User: The target is the ferredoxin subunit of a nitrite reductase or ring-hydroxylating dioxygenase from Halobacteria, possibly just one domain: MFFHRAYIPFVEMSERARLTTVETVRENRSWLFTIRDQYGEKDEAILVPCEDGVEAWINRCTHESQRLDAGRGAAIRDGKIICPKHGSMFDSCSGYCDNGEAADTTLPTVEIDVDGDTVYLTDDAATFVHEGGIDDGDGNVDEDDDDDGPASTSHIGL

The starting design is a 65-residue minibinder: PPELNPEELRELIKRLMAARKAMRESGEYSAEKLLELRAIARAYGMRAIARNFRRMLRKHFGINQ

This is the structural model for those sequences.
Amino acid sequence: MFFHRAYIPFVEMSERARLTTVETVRENRSWLFTIRDQYGEKDEAILVPCEDGVEAWINRCTHESQRLDAGRGAAIRDGKIICPKHGSMFDSCSGYCDNGEAADTTLPTVEIDVDGDTVYLTDDAATFVHEGGIDDGDGNVDEDDDDDGPASTSHIGL
Amino acid sequence: PPELNPEELRELIKRLMAARKAMRESGEYSAEKLLELRAIARAYGMRAIARNFRRMLRKHFGINQ
């Protein structure tokens, strides 16, 4: 038997992409990440604290699609996520907004599971792409035909 | 489940969140009630709310449904 080097990738891991930890989300107030939806398009989501765990929300206010976390952490007060444009507040645990311009709407969510301190993406309609916002992963100019990529956190010459 | 118009759906969300809040504030949890509330949330596609109730069932009763 020669399995010492044999790599048999059960590669897709399955149903659970590891995102981060509950502790990390609490320390940073929110944790921004990029997914690819069921139509192949990128979107942003955030993890926010909810009691002793976290919840996941699409990173857009329901009124005017304003990013809730613009790359520096979402504004959260008293368990509510505050849209920076008009101040609508979304409950961190339910996504429901009872005030302001987005009143009576609910943030779209993605499915997650918290197992111990580890947070996993478990949504069949979403694929984890990378931590950070959409633009944080687009810096590889090699992947664009145009020679003009947006600003990027990925640099040639690591 | 019966179809709900937008106003009725909004009121249901408020009721589910109020029930959660009442249980947290009283410290009195019922597995039967949590299972009922979760089933309602799932029936209307309220995935985050349903996930929240599942987490409460797991935390307070060890139920993984």
């Amino acid at each position: 038997m020669f399995f010492h080097r044999a790599y048999i990738p059960f590669v897709e891991m399955s149903e659970r992409a590891r995102l981060t930890t509950v502790e990390t989300v609490r320390e940073n107030r929110s944790w921004l990440f990029t997914i690819r939806d069921q139509y192949g398009e990128k979107d942003e989501a955030i993890l926010v604290p909810c009691e002793d765990g976290v919840e996941a929300w699409i990173n857009r206010c329901t009124h005017e699609s304003q990013r809730l976390d613009a790359g520096r952490g979402a504004a959260i007060r008293d368990g509510k996520i505050i849209c920076p444009k008009h101040g609508s507040m979304f409950d961190s645990c339910s996504g429901y907004c009872d005030n302001g311009e987005a009143a009576d709407t609910t943030l779209p969510t993605v499915e997650i599971d918290v197992d111990g301190d580890t947070v996993y993406l478990t949504d069949d309609a979403a694929t984890f792409v990378h931590e950070g916002g959409i633009d944080d992963g687009d810096g590889n100019v090699d992947e664009d035909d145009d020679d003009d990529g947006p600003a990027s956190t990925s640099h040639i010459g690591l | 489940p019966p179809e709900l118009n937008p106003e009725e759906l909004r009121e249901l969300i408020k009721r589910l969140m109020a029930a959660r809040k009442a249980m947290r504030e009283s410290g009195e949890y019922s597995a039967e009630k949590l299972l009922e509330l979760r089933a309602i949330a799932r029936a209307y596609g309220m995935r985050a709310i349903a996930r929240n109730f599942r987490r409460m069932l797991r935390k307070h009763f060890g139920i993984n449904q």

Where does it sit?

Expert: The binder's helix 1 lies along target loops carrying E51, C93, S94, Y96 and D104. Helix 3 meets a largely acidic stretch of strands and loops, including the target's D52, E55, W57, T109, E111 and D113. All structures and outcomes here are computed predictions of the interface, not measurements.

User: Binder I13, in helix 1, packs against target Y96. I claim that the I13A mutant binds better than the starting design. Agree or disagree?

Expert: Disagree; it is predicted to bind worse, with no reliable placement on the target. Alanine is probably too short to cover the tyrosine ring.

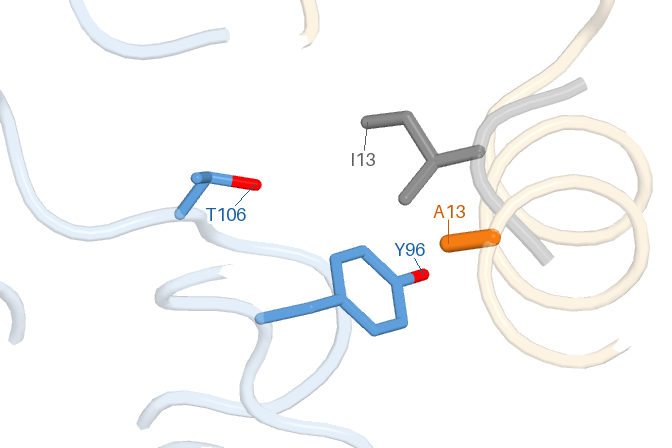
I13A near target Y96 and T106, with the old side chain gray, the new one orange and target residues blue. Here and below, any dashes link polar atoms that lie close in one sampled model; the discussion ignores those that don't recur across predictions.

User: Binder R55, in helix 3, forms a salt bridge with target E55 and hydrogen-bonds to the V54 backbone. Does R55S improve binding?

Expert: No, predicted binding drops, and the docking is uncertain. Serine lacks the charge and reach that these contacts likely need.

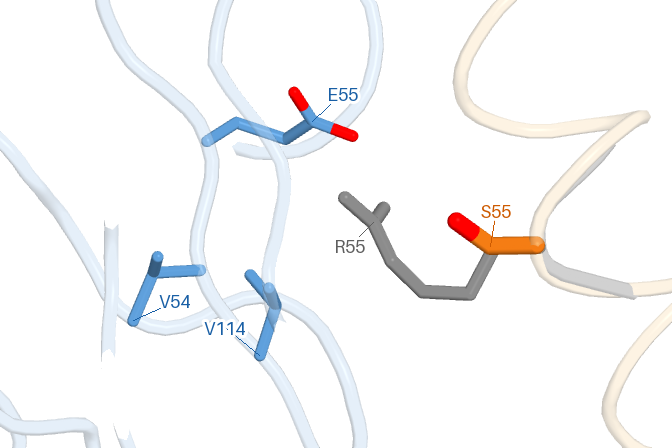
R55S laid onto the earlier design's pose, with target V54, E55 and V114.

User: Binder K59, further along helix 3, pairs with target D52. Where does K59H stand against the best design so far?

Expert: Behind it in the predictions, without a dependable pose. Histidine is shorter and mostly neutral, so it probably cannot keep the salt bridge.

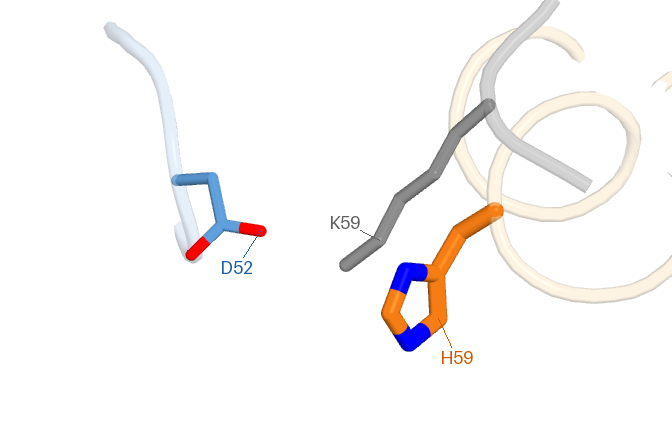
K59H beside target D52.

User: Binder A48, in helix 3, rests against target W57 and T109. Does A48D make the binder stickier?

Expert: No, it is modelled as less sticky, and no clear binding arrangement emerges. Aspartate may bury a charge in a snug spot on an already acidic surface.

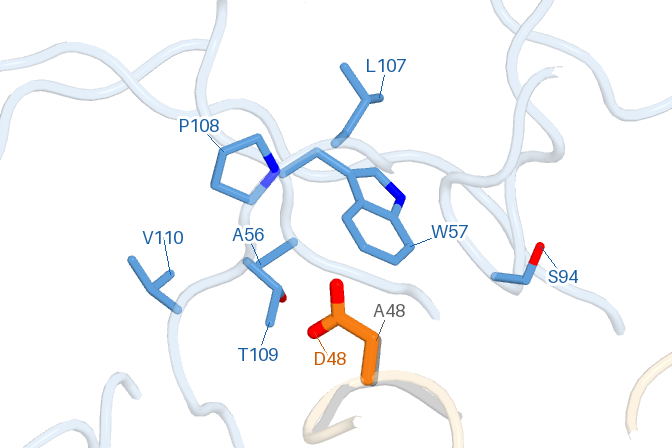
A48D overlaid on the earlier pose, with target residues including W57 and T109.

User: Binder R47, in helix 3, packs against target T109 and E111 and forms salt bridges with E111 and D123. What is the expected effect of R47Y?

Expert: It is expected to diminish binding. The complex is poorly defined, plausibly because tyrosine offers those acids no positive charge.

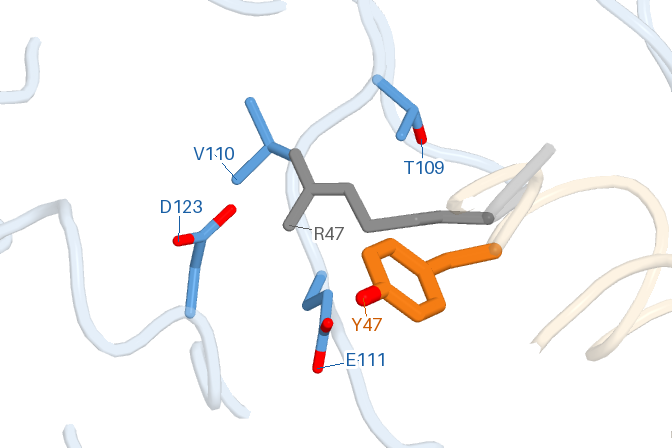
R47Y with target T109, V110, E111 and D123.

User: Binder R20, in helix 1, pairs with target E51 and leans on C93. Is R20Y worth pursuing?

Expert: No, it is predicted to bind worse and finds no convincing position. A bulky, rigid ring may fit badly between these loops.

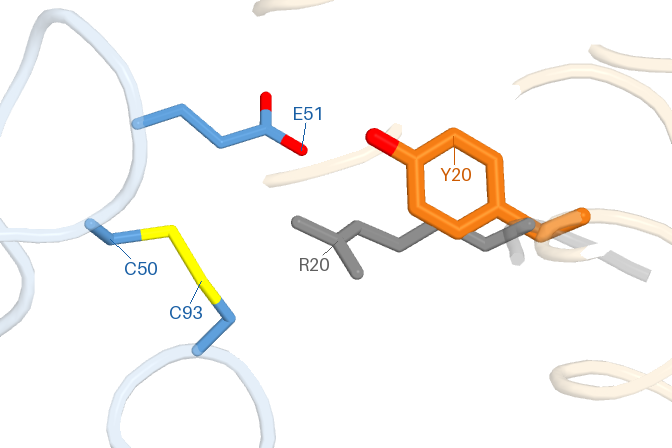
R20Y placed on the earlier pose, near target C50, E51 and C93.

User: Binder R10, in helix 1, packs against target Y96 and D104, forming a salt bridge with the latter. I claim R10M binds better. Agree?

Expert: Disagree; computed binding is worse, and the placement is unreliable. Methionine could still lie against a ring, but losing the charge near D104 may matter.

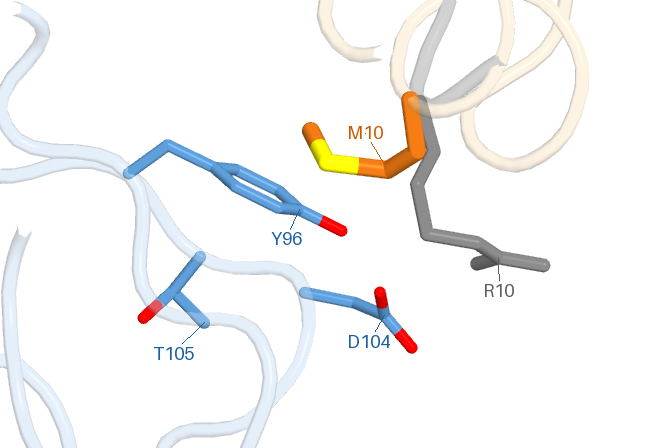
R10M superimposed on the earlier pose, with target Y96, D104 and T105.

User: Back to binder A48, against target W57 and T109. Does A48V improve binding?

Expert: No, it is predicted to bind worse, again without a trustworthy pose. Since both valine and aspartate lose to alanine, limited room is a likely explanation.

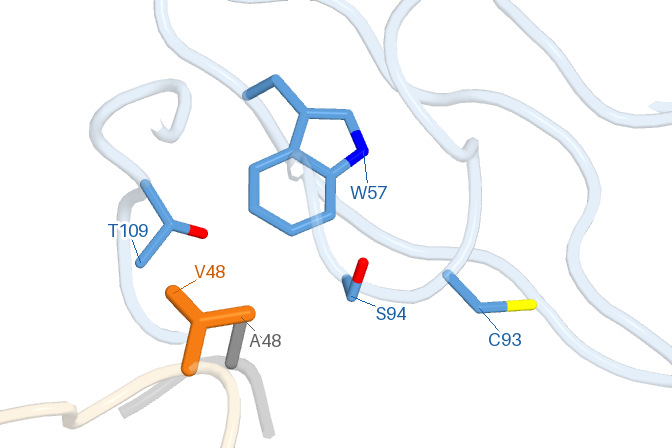
A48V among target W57, C93, S94 and T109.

User: Binder M17, in helix 1, touches target S94. Where does M17R stand?

Expert: Behind the best design so far, by prediction, with its docking unresolved. A long, charged side chain may be hard to accommodate against this loop.

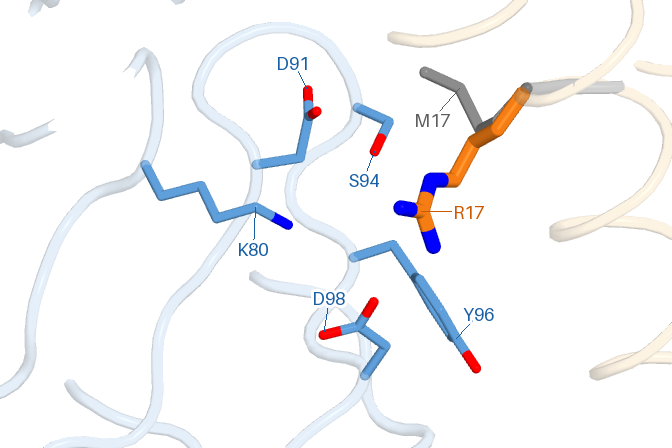
M17R laid onto the earlier pose, with target residues including D91, S94 and Y96.

User: Binder K59 has that salt bridge to target D52. Does K59R make the binder stickier?

Expert: No, it is computed to be less sticky, with no firm placement. Arginine keeps the charge, so lysine's shape may matter too, though no contacts are available to explain it.

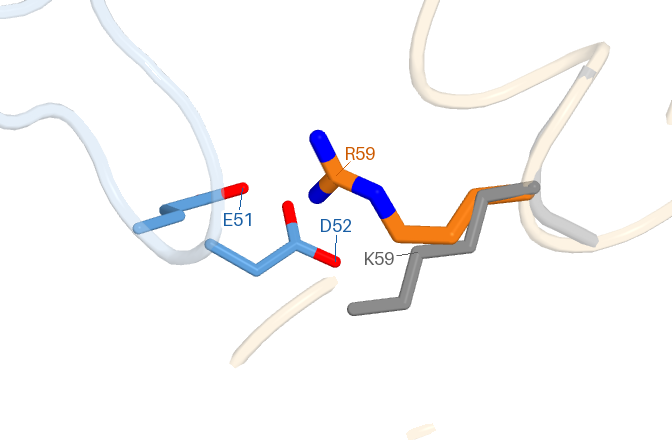
K59R overlaid on the earlier pose, beside target E51 and D52.

User: What should I expect from R20H, replacing the binder arginine that meets target E51 and C93?

Expert: It is expected to weaken binding, and the pose is uncertain. Like tyrosine, histidine may put a ring where it fits poorly. No edit has been kept, so the starting design remains the best design so far.

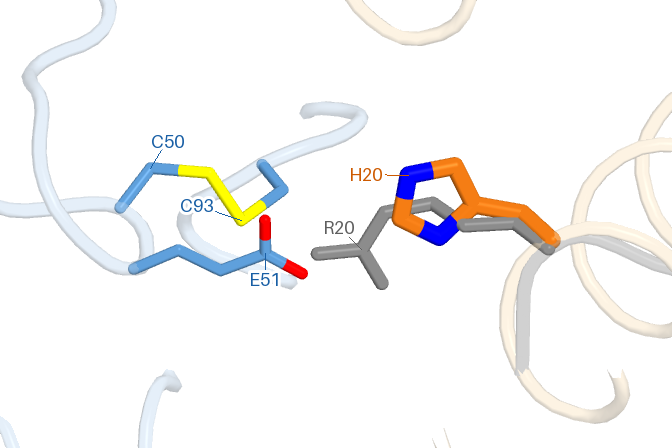
R20H placed on the earlier pose, near target C50, E51 and C93.

User: Binder N52, in helix 3, only grazes target C50 and E55. Is N52Q worth pursuing?

Expert: Yes, it is predicted to bind far better, and the edit is kept. Binder Q52 packs against target E55 and C93, hydrogen-bonding to E55 and the C93 backbone. One extra methylene seems to bring the amide within reach of both. Elsewhere, binder M17 gains contact with target C93, while binder R10 and A48 stop packing against target D104 and T109, respectively.

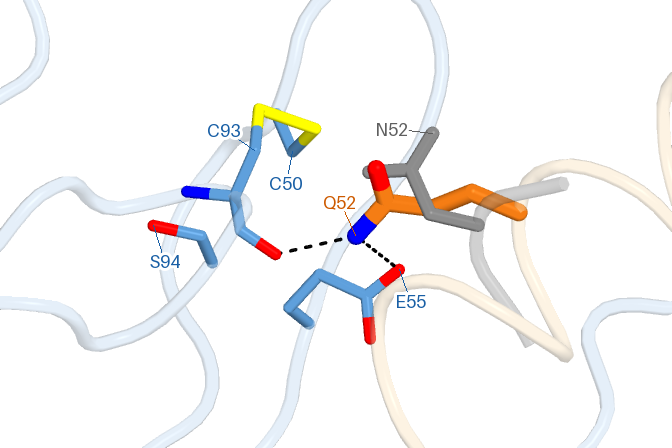
N52Q with target C50, E55, C93 and S94.

User: Binder R54, in helix 3, just brushes target D113. I claim that adding R54H improves binding. Agree or disagree?

Expert: Agree, predicted binding improves, and R54H joins N52Q in the best design so far. The histidine makes no lasting contact with the target, so the contacts do not explain the gain.

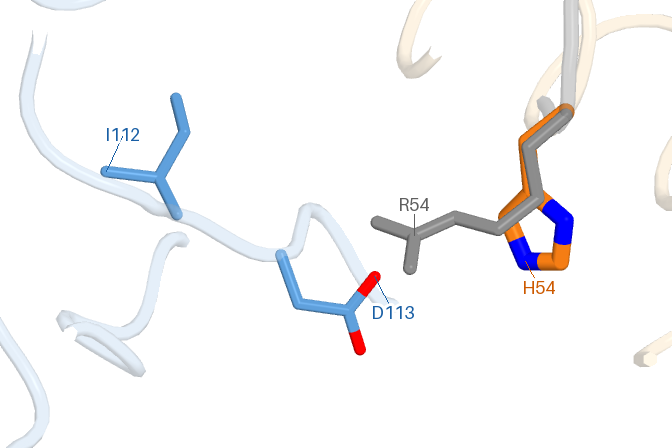
R54H near target I112 and D113.

User: Binder M17 now packs against target C93 and S94. Does M17L improve binding?

Expert: No, modelled binding is far worse, so methionine stays. Leucine only skims target D91, C93 and S94. In this setting, the shorter, branched side chain may follow the loop less well than flexible methionine.

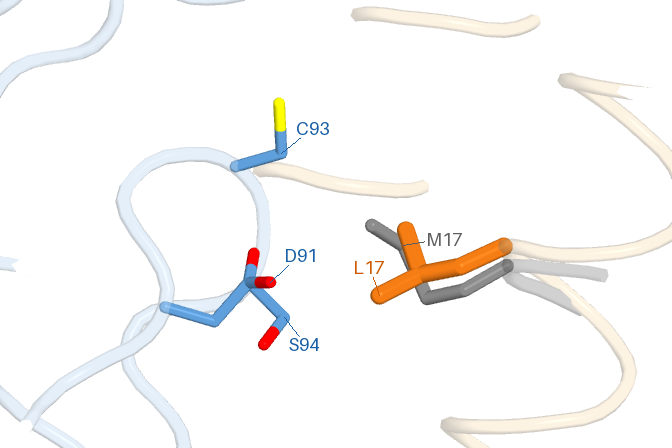
M17L with target D91, C93 and S94.

User: Binder R20 still pairs with target E51 and touches C93. Where does R20G stand?

Expert: Ahead of the best design so far in the predictions, so it is carried forward. Glycine has no steady target contact, which shows that this salt bridge is dispensable here. Removing bulk may let the helix settle more comfortably. That would fit the losses with tyrosine and histidine, although those were made in the starting design.

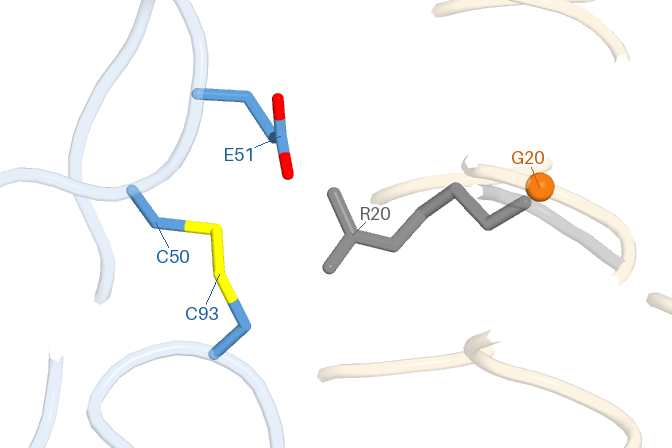
R20G near target C50, E51 and C93.

User: Binder R51, in helix 3, forms salt bridges with target E55 and E111, hydrogen-bonds to T109 and packs against I112. Does R51N make the binder stickier?

Expert: No, it is predicted to be less sticky. Asparagine merely rests against target E111, probably being too short, and uncharged, to link the acids. Other contacts shift: binder A48 and R55 pick up target T109 and D113, but binder R55 and R58 lose target V114, and binder R24 stops packing against target E51.

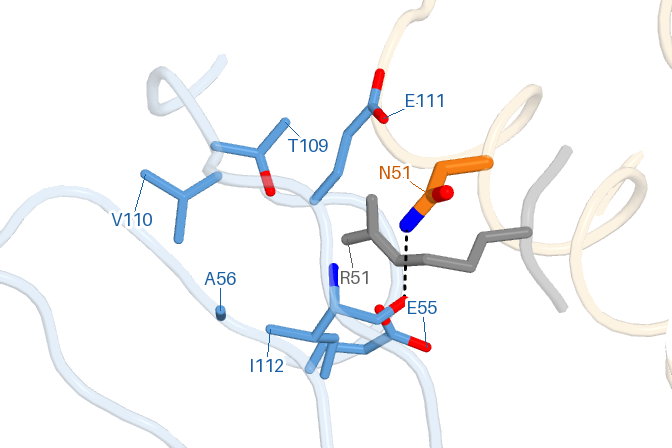
R51N with target residues including E55, T109, E111 and I112.

User: Binder R47 pairs with target E111 and D123, packs against T109 and E111, and now hydrogen-bonds to the T109 backbone. What is the expected effect of R47E?

Expert: It is expected to diminish binding greatly. The glutamate hardly reaches target T109 and is likely repelled by the nearby acids. Binder R51 still touches target E111 but loses that salt bridge and its packing on I112, while binder R24 loses its salt bridge to target E51. Together with R47Y, this suggests the position needs positive charge.

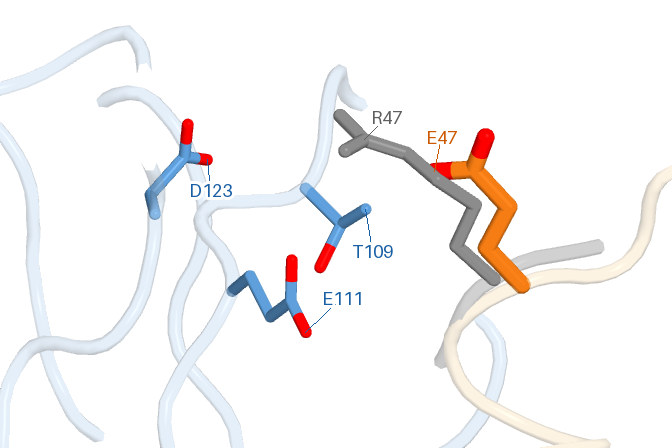
R47E with target T109, E111 and D123.

User: Binder I13 still lies against target Y96. Is I13R worth pursuing?

Expert: No, it is predicted to bind worse, even though arginine touches both S94 and Y96 on the target. Given the alanine result, a substantial nonpolar side chain seems to suit this ring better than a tiny or charged one.

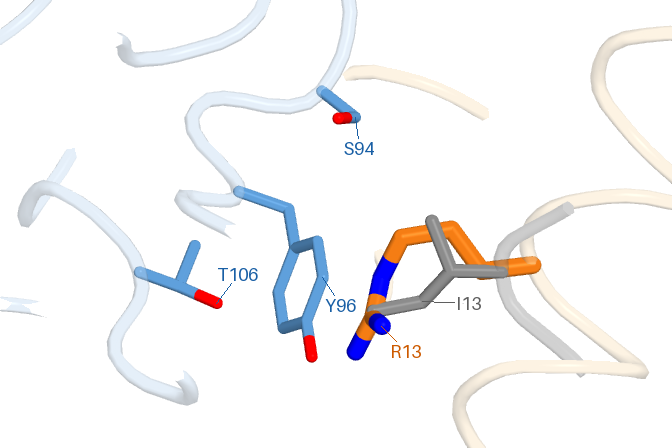
I13R with target S94, Y96 and T106.

User: Binder M17 packs against target C93 and S94. I claim that M17L, made now with R20G present, binds better. Agree or disagree?

Expert: Agree, this time predicted binding improves, and the edit is kept. Leucine again only skims target D91, C93 and S94, and the salt bridges from binder R24 to target E51 and binder R47 to target D123 disappear. The contacts do not explain the gain. R20G is the only sequence difference from the earlier M17L mutant and lies about one helical turn away, so the two positions may be coupled, though variability in the predictions could contribute.

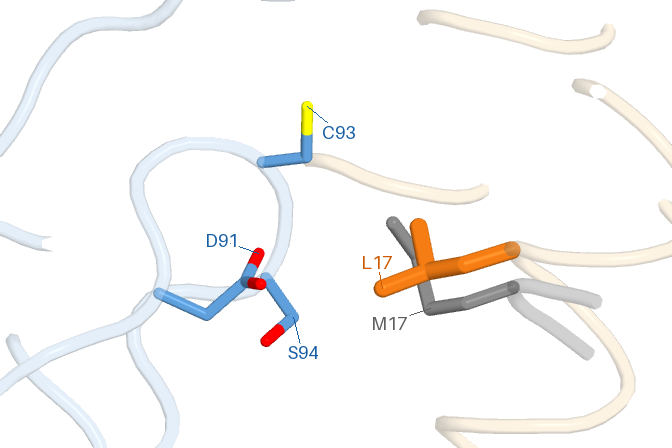
M17L with target D91, C93 and S94.

User: Which design is best overall?

Expert: The one carrying N52Q, R54H, R20G and M17L. It is predicted to bind far better than the start, with a confidently modelled interface: PPELNPEELRELIKRLLAAGKAMRESGEYSAEKLLELRAIARAYGMRAIARQFHRMLRKHFGINQ

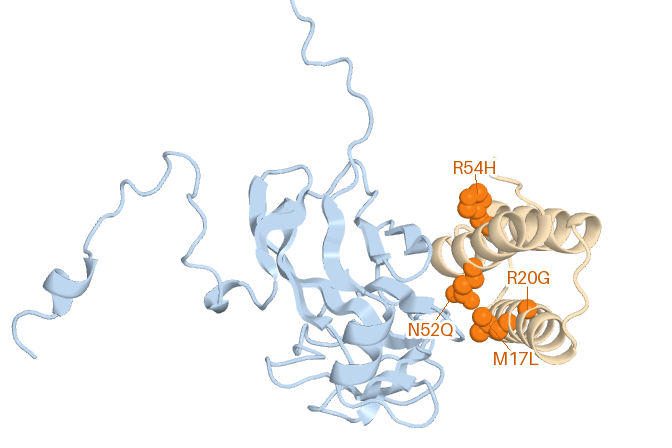
The whole final complex, with the target pale blue, the binder pale orange and side chains that differ from the start as orange spheres.

User: What does this target want from a binder?

Expert: The predictions favor a positively charged helix 3 facing the target's acids. Binder R47 meets target E111 and T109, binder R51 spans target E55 and E111, binder R55 holds target E55 and the V54 backbone, and binder K59 pairs with target D52. Every replacement tried at these positions lowers predicted binding. Binder R58 also pairs with target D113, but is untested.

Among those charges, the predictions favor glutamine at binder position 52, long enough to hydrogen-bond to target E55 and the C93 backbone, and a small alanine at binder position 48, against target W57. On helix 1, they favor binder I13 and R10 against target Y96. Binder H54, G20 and L17 are preferred despite making little or no contact, and leucine only once glycine is in place.

The changes to avoid are acids at binder positions 47 and 48, extra bulk at 48, rings at 20, arginine at 13 or 17, and shortening the arginines at 51 and 55. Many of these were tried only in the starting design, where the mutants' poses are uncertain, so those lessons are the more tentative ones.